# Replacements in an antibody Fv modelled against a YwqK family antitoxin

The starting design was an antibody Fv directed at a YwqK family toxin-antitoxin system antitoxin from a Hydrogenedentes bacterium. All structures, and all verdicts on whether binding rose, fell or held, were computed rather than measured.

Target: MAAKKSKPAPFVKYHRDGTVWAKGQTVDGAPVGYWEWFRKDGVIMRSGYFDENGAQTGEWTTYNRNGDVYKVTSVKSKPPRPKRK

Starting design: VH: QVQLVQSGAEVKKPGSSVKVSCKASGGKSGAIAVSWVRQAPGQGLEWMGWIDLLEDSINYAQKFQGRVIITADESSNTAYMELNSLKSEDTAVYYCAKLERLPIDAFSDQSPYVMDIWGQGTMVTVSS VL: DIVLTQTPLSLPVSLGDQASISCRSSQSVLSSNGDSLLHWYLQKPGQSPKLLIYKASDRASGVPDRFSGSGSGTDFTLKISRVEAEDLGVYFCSQSTHDYPITFGAGTKLELK

Backbone model:
């Protein structure tokens, strides 16, 4: 029986000092959609997208210490990895 | 293309300190991210620590904690590694290497790196 | 710390041979996005290390296609399909997971018979 896809659940992870490290959402434990990562001072460090399978896709942005865009990388979704039958 | 040029060879006495510089050319201002790796004569590679000014990350290998200080100067695009309380077993070539960020793991609390460009190395000899 | 065990430590070859070098990690270096954070460096005699392969199988810029990497999780292999003289030196595997420290294998010396 194919499992139903769960609705996205909000996800937050913290640095060891309790400030936000990452915000996004998961489906069945996999990251999906738009995610943001933060430095301990609260300034955005990175943002990007995951596809339905939890693979990185779309535009991934790195921000400098002032929160300005430093670099943007376009990431193609990886093909599903071959599985041995 | 980024190039890393390190300061010259040094001969030091036990108990003293050494500070090795690593100047990057061709990189963006404020983007210094380097790792320090040493290699004793005839031996393998040993990671000492890194600095990533973009992520405000400085980490040291436990073996060197308390003896190594890694810093960087954005204005001169130069990183430094200072090793204190030198012993004869600290005789090695000291490399700086540019950190290149790999795709972030959504659940980790640290960016993964690879060392894609290496400096020419700095021989530090510690002898009495 | 993640321990990387390379075998063999010395690999004598003739030019034109295929060479195969193994690296085994004491724990998985697999990230949640499916990347294996295991890298290969070559240090030629008298030179700095040079990146060959990253993320188990991706060749660095300018690295010939006779070099290939494979493996996932804990067991990794570097293959050289036809050894050339410029390939001689010491090969190190390295891991750079989200957990520091960065660690290296002890090295495999590729040398002429």
């Amino acid at each position: 029986m194919a499992a139903k896809k769960s609705k996205p659940a909000p996800f937050v992870k913290y640095h060891r000092d309790g400030t936000v490290w990452a915000k996004g959402q998961t489906v069945d434990g996999a990251p999906v959609g738009y995610w943001e990562w933060f430095r301990k001072d609260g300034v955005i460090m990175r943002s990007g997208y995951f596809d339905e399978n939890g693979a990185q896709t779309g535009e991934w942005t790195t921000y400098n210490r002032n929160g300005d865009v430093y670099k943007v990388t376009s990431v193609k979704s990886k093909p599903p990895r071959p599985k041995r039958k | 293309q980024v190039q890393l040029v390190q300061s010259g060879a040094e001969v030091k006495k036990p108990g003293s300190s050494v500070k090795v510089s690593c100047k990057a050319s061709g990189g963006k201002s404020g983007a210094i991210a380097v790792s320090w790796v040493r290699q004793a004569p005839g031996q393998g590679l040993e990671w000492m620590g890194w600095i990533d000014l973009l992520e405000d990350s400085i980490n040291y290998a436990q073996k060197f904690q308390g003896r190594v200080i890694i810093t960087a100067d954005e204005s001169s695009n130069t990183a430094y590694m200072e090793l204190n309380s030198l012993k004869s077993e600290d005789t090695a070539v000291y490399y700086c290497a540019k950190l290149e960020r790999l795709p972030i793991d959504a659940f980790s609390d640290q960016s993964p790196y690879v060392m894609d460009i290496w400096g020419q190395g700095t021989m530090v000899t510690v002898s009495s | 710390d993640i321990v990387l065990t390379q075998t063999p430590l010395s690999l004598p070859v003739s030019l034109g041979d295929q060479a195969s070098i193994s690296c085994r990690s004491s724990q998985s270096v697999l990230s949640s996005n499916g990347d294996s954070l295991l890298h290969w460096y070559l240090q030629k005699p008298g030179q700095s290390p040079k990146l060959l392969i990253y993320k188990a199988s991706d060749r660095a810029s300018g690295v010939p296609d006779r070099f290939s990497g494979s493996g996932s999780g804990t067991d990794f292999t570097l293959k050289i399909s036809r050894v050339e003289a410029e390939d001689l030196g010491v090969y190190f595997c390295s891991q750079s997971t989200h957990d520091y420290p960065i660690t290296f294998g002890a090295g495999t010396k590729l040398e002429l018979k």

Numbering is sequential along each chain. Heavy-chain CDR-H3 lay across the target's strands, with I104 against target W21, W37 and W60, and F107 against target F11, T26 and P31. CDR-H2 met target R39, R46, R65 and Y70, while the light chain made little contact. Each mutant was built on and compared with the reference, the best design up to that point.

## Light-chain Y100L

The model indicated that Y100L likely had no effect on binding. This CDR-L3 tyrosine only grazed target R16, and leucine made no stable contact, so there was apparently little to lose.

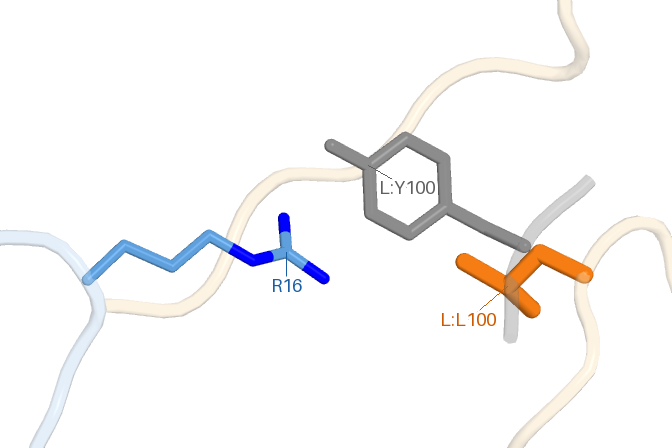
Light-chain Y100L near target R16, with the old side chain gray, the new one orange and target residues blue. These views use one predicted model apiece and draw its polar contacts as dashes; the text follows the consensus of the predictions, so the two can differ.

## Heavy-chain P103F

The P103F mutant was predicted to bind far better and became the reference. In CDR-H3, proline had brushed target R46 and Q56, and phenylalanine brushed only Q56, which hardly explained the gain. Nearby, heavy-chain I104 gained packing on target Q56 and F107 on target W35, while I104 and S108 lost contacts with target W21. Exchanging the rigid proline for a large ring may have reseated the loop.

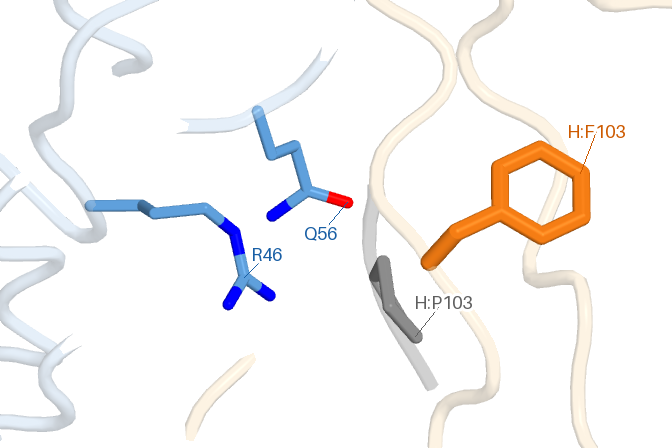
Heavy-chain P103F with target R46 and Q56.

## Heavy-chain F107L

For F107L, the model expected binding to fall sharply. Phenylalanine had packed against target F11, T26, P31 and W35 and made a backbone hydrogen bond to target K13. Leucine retained only F11 and P31, suggesting that this largely nonpolar patch needed a broad aromatic ring.

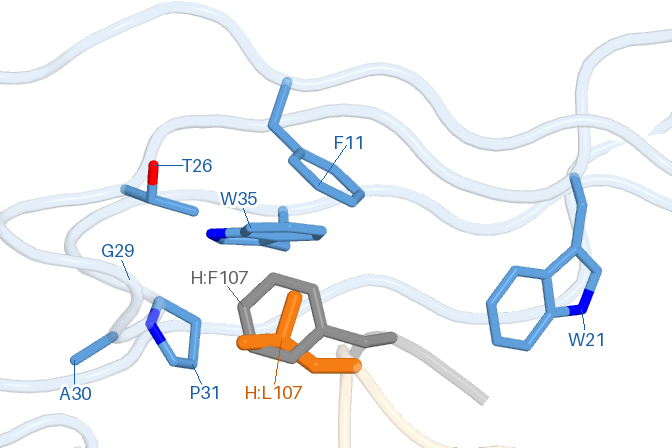
Heavy-chain F107L with target F11, T26, P31, W35 and their neighbors.

## Heavy-chain E55R and F107Y

The E55R/F107Y mutant looked like a step backward in predicted binding. Tyrosine kept the phenylalanine's contacts and added a hydrogen bond to the backbone of target G29. In CDR-H2, arginine gave up the glutamate's salt bridge to target R46 and barely reached target R39 and M45. Reversing a charge beside target arginines was the likelier cause, although neither replacement was tested alone.

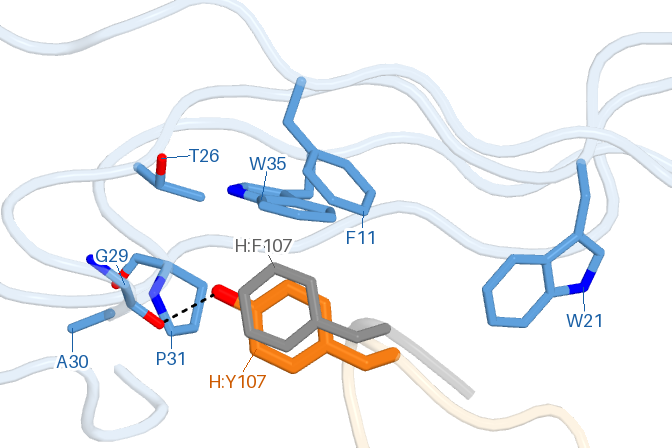
Heavy-chain F107Y with target F11, G29, P31, W35 and their neighbors.

## Heavy-chain D109Y

According to the model, D109Y likely enhanced binding, and this mutant became the reference. The CDR-H3 aspartate had rested only on target W21. Tyrosine packed against target K13, Y14 and W21 and hydrogen-bonded to the Y14 backbone, its ring probably covering more of these strands. Heavy-chain D56 also gained a salt bridge to target R39.

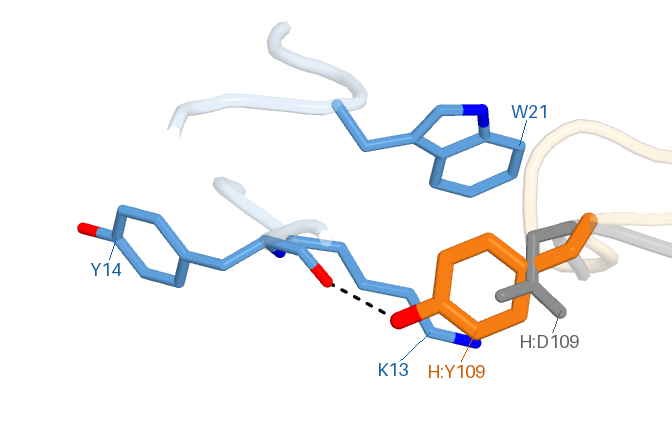
Heavy-chain D109Y with target K13, Y14 and W21.

## Heavy-chain D56E

The D56E mutant was predicted to bind much as the reference did. The longer CDR-H2 side chain kept its packing on target R39 but lost the salt bridges to target R39 and R65. Those particular pairings therefore seemed dispensable, at least while the negative charge remained.

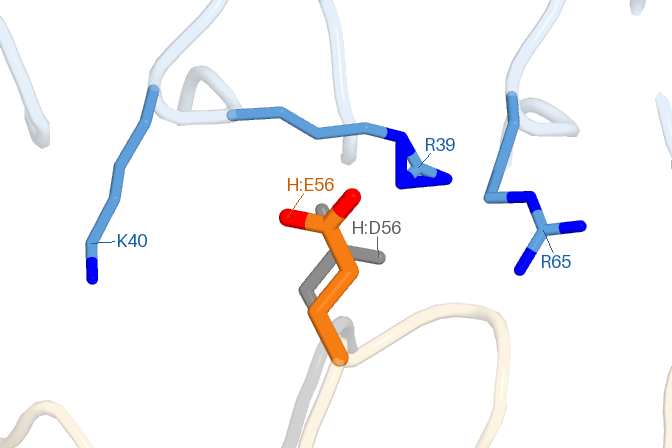
Heavy-chain D56E with target R39, K40 and R65.

## Heavy-chain P112T

With P112T, binding was expected to fall. Neither residue at this CDR-H3 position made steady contact with the target. Elsewhere, heavy-chain E100 gained a salt bridge to target K71, and heavy-chain D56 lost packing on target R39. The contacts gave no clear explanation, but proline may have helped hold the loop's shape.

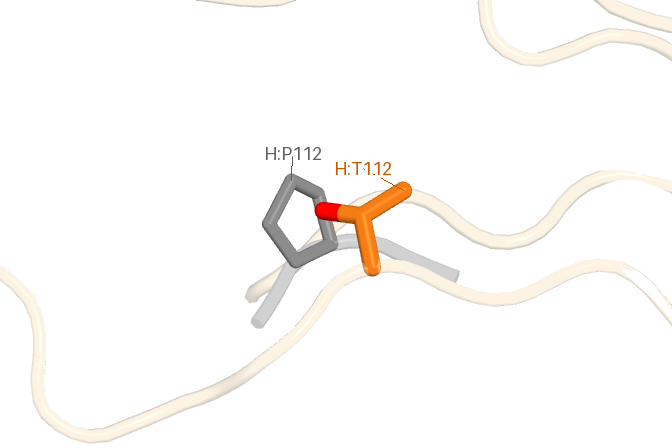
Heavy-chain P112T, with no target residue close enough to be drawn.

## Heavy-chain F103L

The F103L mutant came out as a setback in the model. Leucine lost only the phenylalanine's faint contact with target Q56. The result suggested that the earlier gain owed something to the ring itself, beyond the removal of proline.

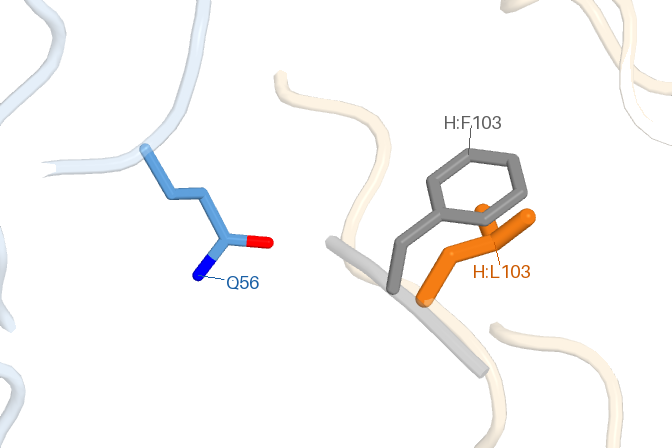
Heavy-chain F103L with target Q56.

## Heavy-chain D56Q and Y109F

The calculations suggested that D56Q with Y109F diminished binding. Glutamine still lay against target R39 but, being neutral, could not form salt bridges with target R39 or R65. Phenylalanine kept the packing on target K13, Y14 and W21 but lost the hydrogen bond to the Y14 backbone. Either the missing charge or the missing hydroxyl could have been responsible.

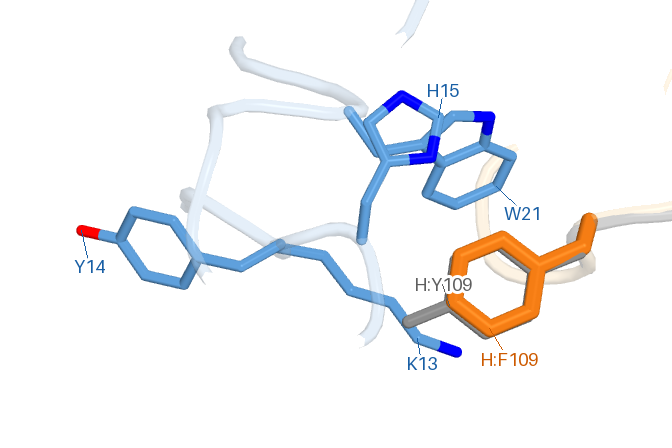
Heavy-chain Y109F with target K13, Y14, H15 and W21.

## Heavy-chain K28L

The K28L mutant was modelled as binding about as well as the reference. The CDR-H1 lysine had packed on target Y70 and hydrogen-bonded to its backbone, whereas leucine only skimmed it. The lysine's contacts apparently contributed little.

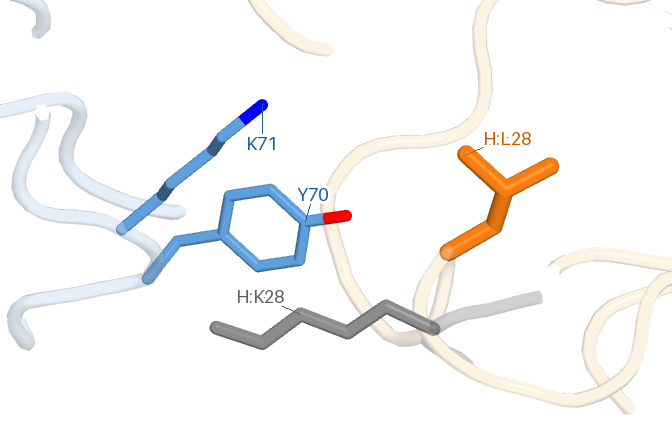
Heavy-chain K28L with target Y70 and K71.

## Heavy-chain L54D

For L54D, the model expected binding to drop. The CDR-H2 leucine had packed against target T62, N64 and Y70, with a backbone hydrogen bond to target R39. Aspartate kept only the T62 contact. Despite the nearby arginine, this site seemed to favor nonpolar bulk over a short acid.

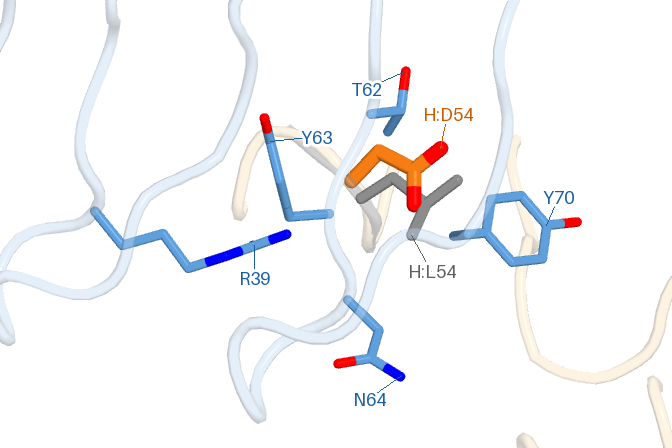
Heavy-chain L54D with target R39, T62, Y63, N64 and Y70.

## Heavy-chain Y109P

The Y109P mutant appeared to lose ground in predicted binding. Proline touched target W21 but gave up the tyrosine's packing on target K13 and Y14, along with its hydrogen bond. It was probably too compact to span this surface.

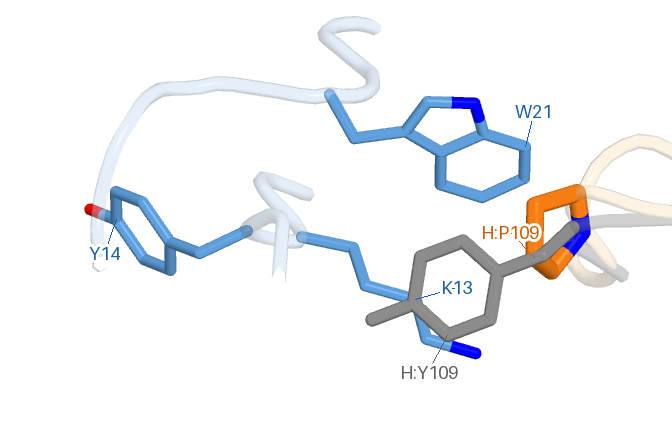
Heavy-chain Y109P with target K13, Y14 and W21.

## Heavy-chain G30R and L53F

By the model's estimate, G30R with L53F likely left binding unchanged. In CDR-H1, arginine added packing and a backbone hydrogen bond to target Y70, where glycine had no stable contact. In CDR-H2, phenylalanine did likewise with target R65, which leucine had barely reached. These gains may have been offset, since heavy-chain K28 lost packing on target Y70 and heavy-chain D56 lost its salt bridge to target R39.

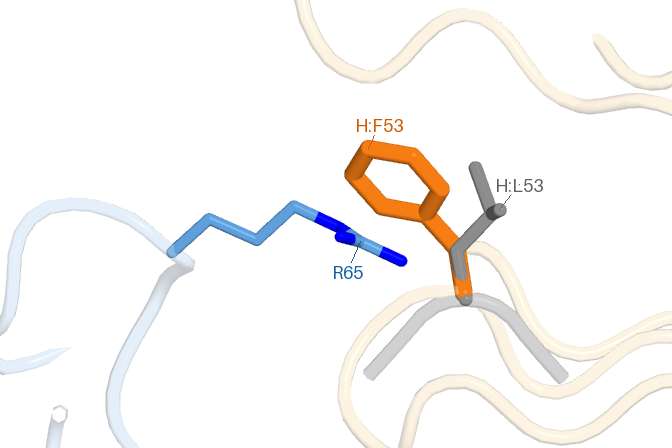
Heavy-chain L53F with target R65.

## Heavy-chain Y109I

The Y109I mutant was predicted to bind worse. Like proline, isoleucine retained only target W21, losing target K13 and Y14. Heavy-chain L54 and D56 also lost contacts with target T62 and R39, respectively. Aliphatic bulk seemed a poor substitute for tyrosine's reach and hydroxyl.

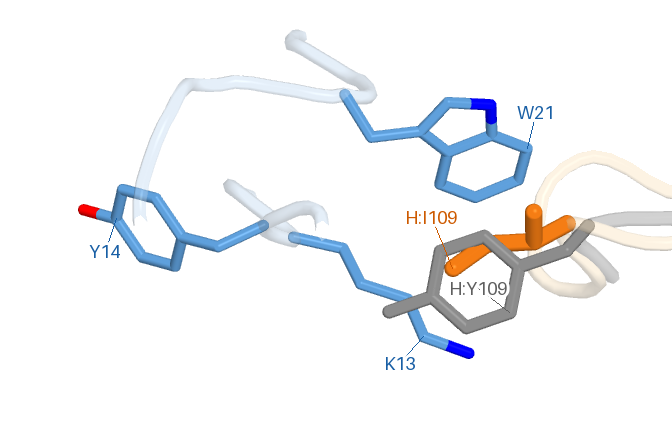
Heavy-chain Y109I with target K13, Y14 and W21.

## Heavy-chain K28R

For K28R, binding was expected to hold. Arginine preserved the lysine's contacts with target Y70 and added packing on target K71, while light-chain K55 came close to the like-charged target K78. Together with K28L, this suggested a tolerant position.

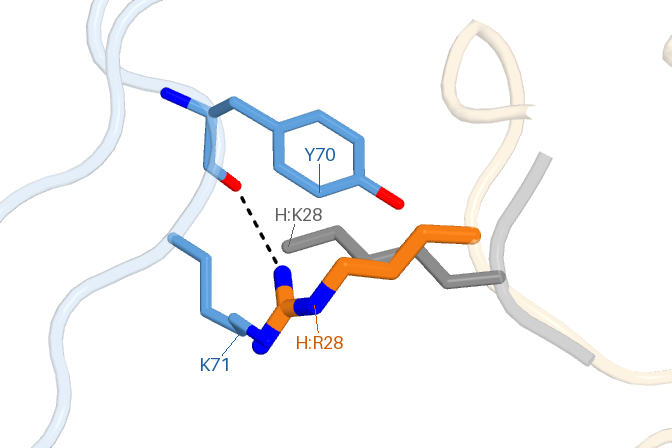
Heavy-chain K28R with target Y70 and K71.

## Heavy-chain L53T and D56E

The L53T/D56E mutant looked like an improvement in predicted binding and became the reference. Threonine made a backbone hydrogen bond to target R65, where leucine had only brushed target R39 and R65. Glutamate packed on target R65 in place of the aspartate's salt bridges and R39 packing. Because D56E alone had been neutral, the gain appeared to require L53T, alone or in combination. The hydrogen bond was an incomplete explanation, since G30R/L53F had also formed it without net benefit.

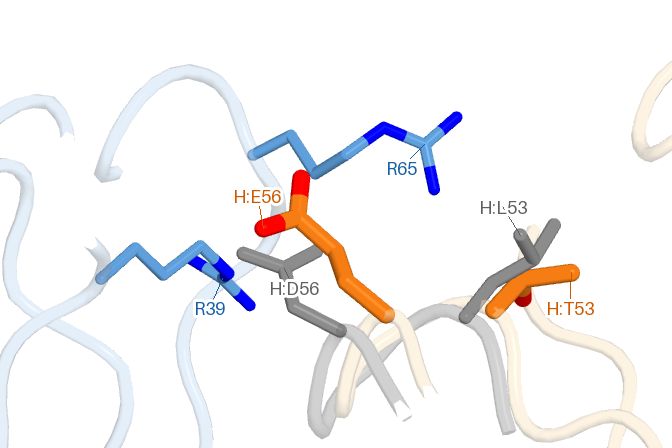
Heavy-chain L53T and D56E with target R39 and R65.

## The final design and the target's preferences

The best design carried heavy-chain L53T, D56E, P103F and D109Y. It had a confidently modelled interface and was predicted to bind far better than the start.

Final design: VH: QVQLVQSGAEVKKPGSSVKVSCKASGGKSGAIAVSWVRQAPGQGLEWMGWIDTLEESINYAQKFQGRVIITADESSNTAYMELNSLKSEDTAVYYCAKLERLFIDAFSYQSPYVMDIWGQGTMVTVSS VL: DIVLTQTPLSLPVSLGDQASISCRSSQSVLSSNGDSLLHWYLQKPGQSPKLLIYKASDRASGVPDRFSGSGSGTDFTLKISRVEAEDLGVYFCSQSTHDYPITFGAGTKLELK

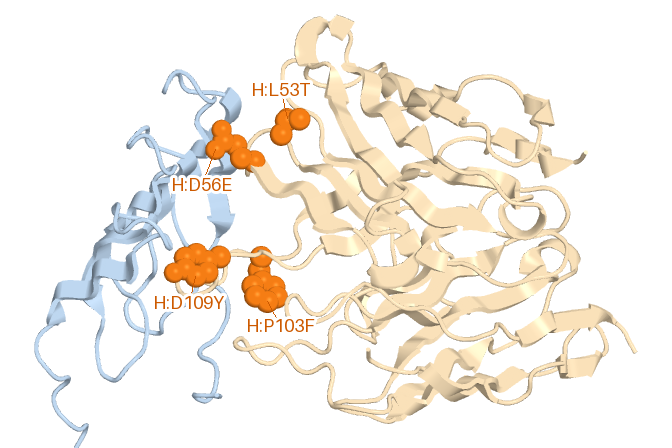
The final complex, with the target pale blue, the binder pale orange and side chains that differ from the start as orange spheres.

The predictions favored an aromatic CDR-H3 lying across the target's strands: heavy-chain F107 on target F11, T26, P31 and W35, and heavy-chain Y109 on target K13 and W21, hydrogen-bonded to the Y14 backbone. Heavy-chain F103 and P112 were preferred despite little or no contact, possibly for loop shape. Heavy-chain I104 and A106 supplied further nonpolar packing but were never varied.

In heavy-chain CDR-H2, the predictions favored nonpolar L54 against target N64 and Y70. Less certainly, they favored T53 by target R65 and acids at heavy-chain positions 55 and 56, facing the target's arginines. Heavy-chain position 28 and light-chain position 100 tolerated change. The replacements to avoid in the heavy chain were aliphatic residues at 103, 107 or 109, aspartate at 54, threonine at 112 and, probably, a positive charge at 55.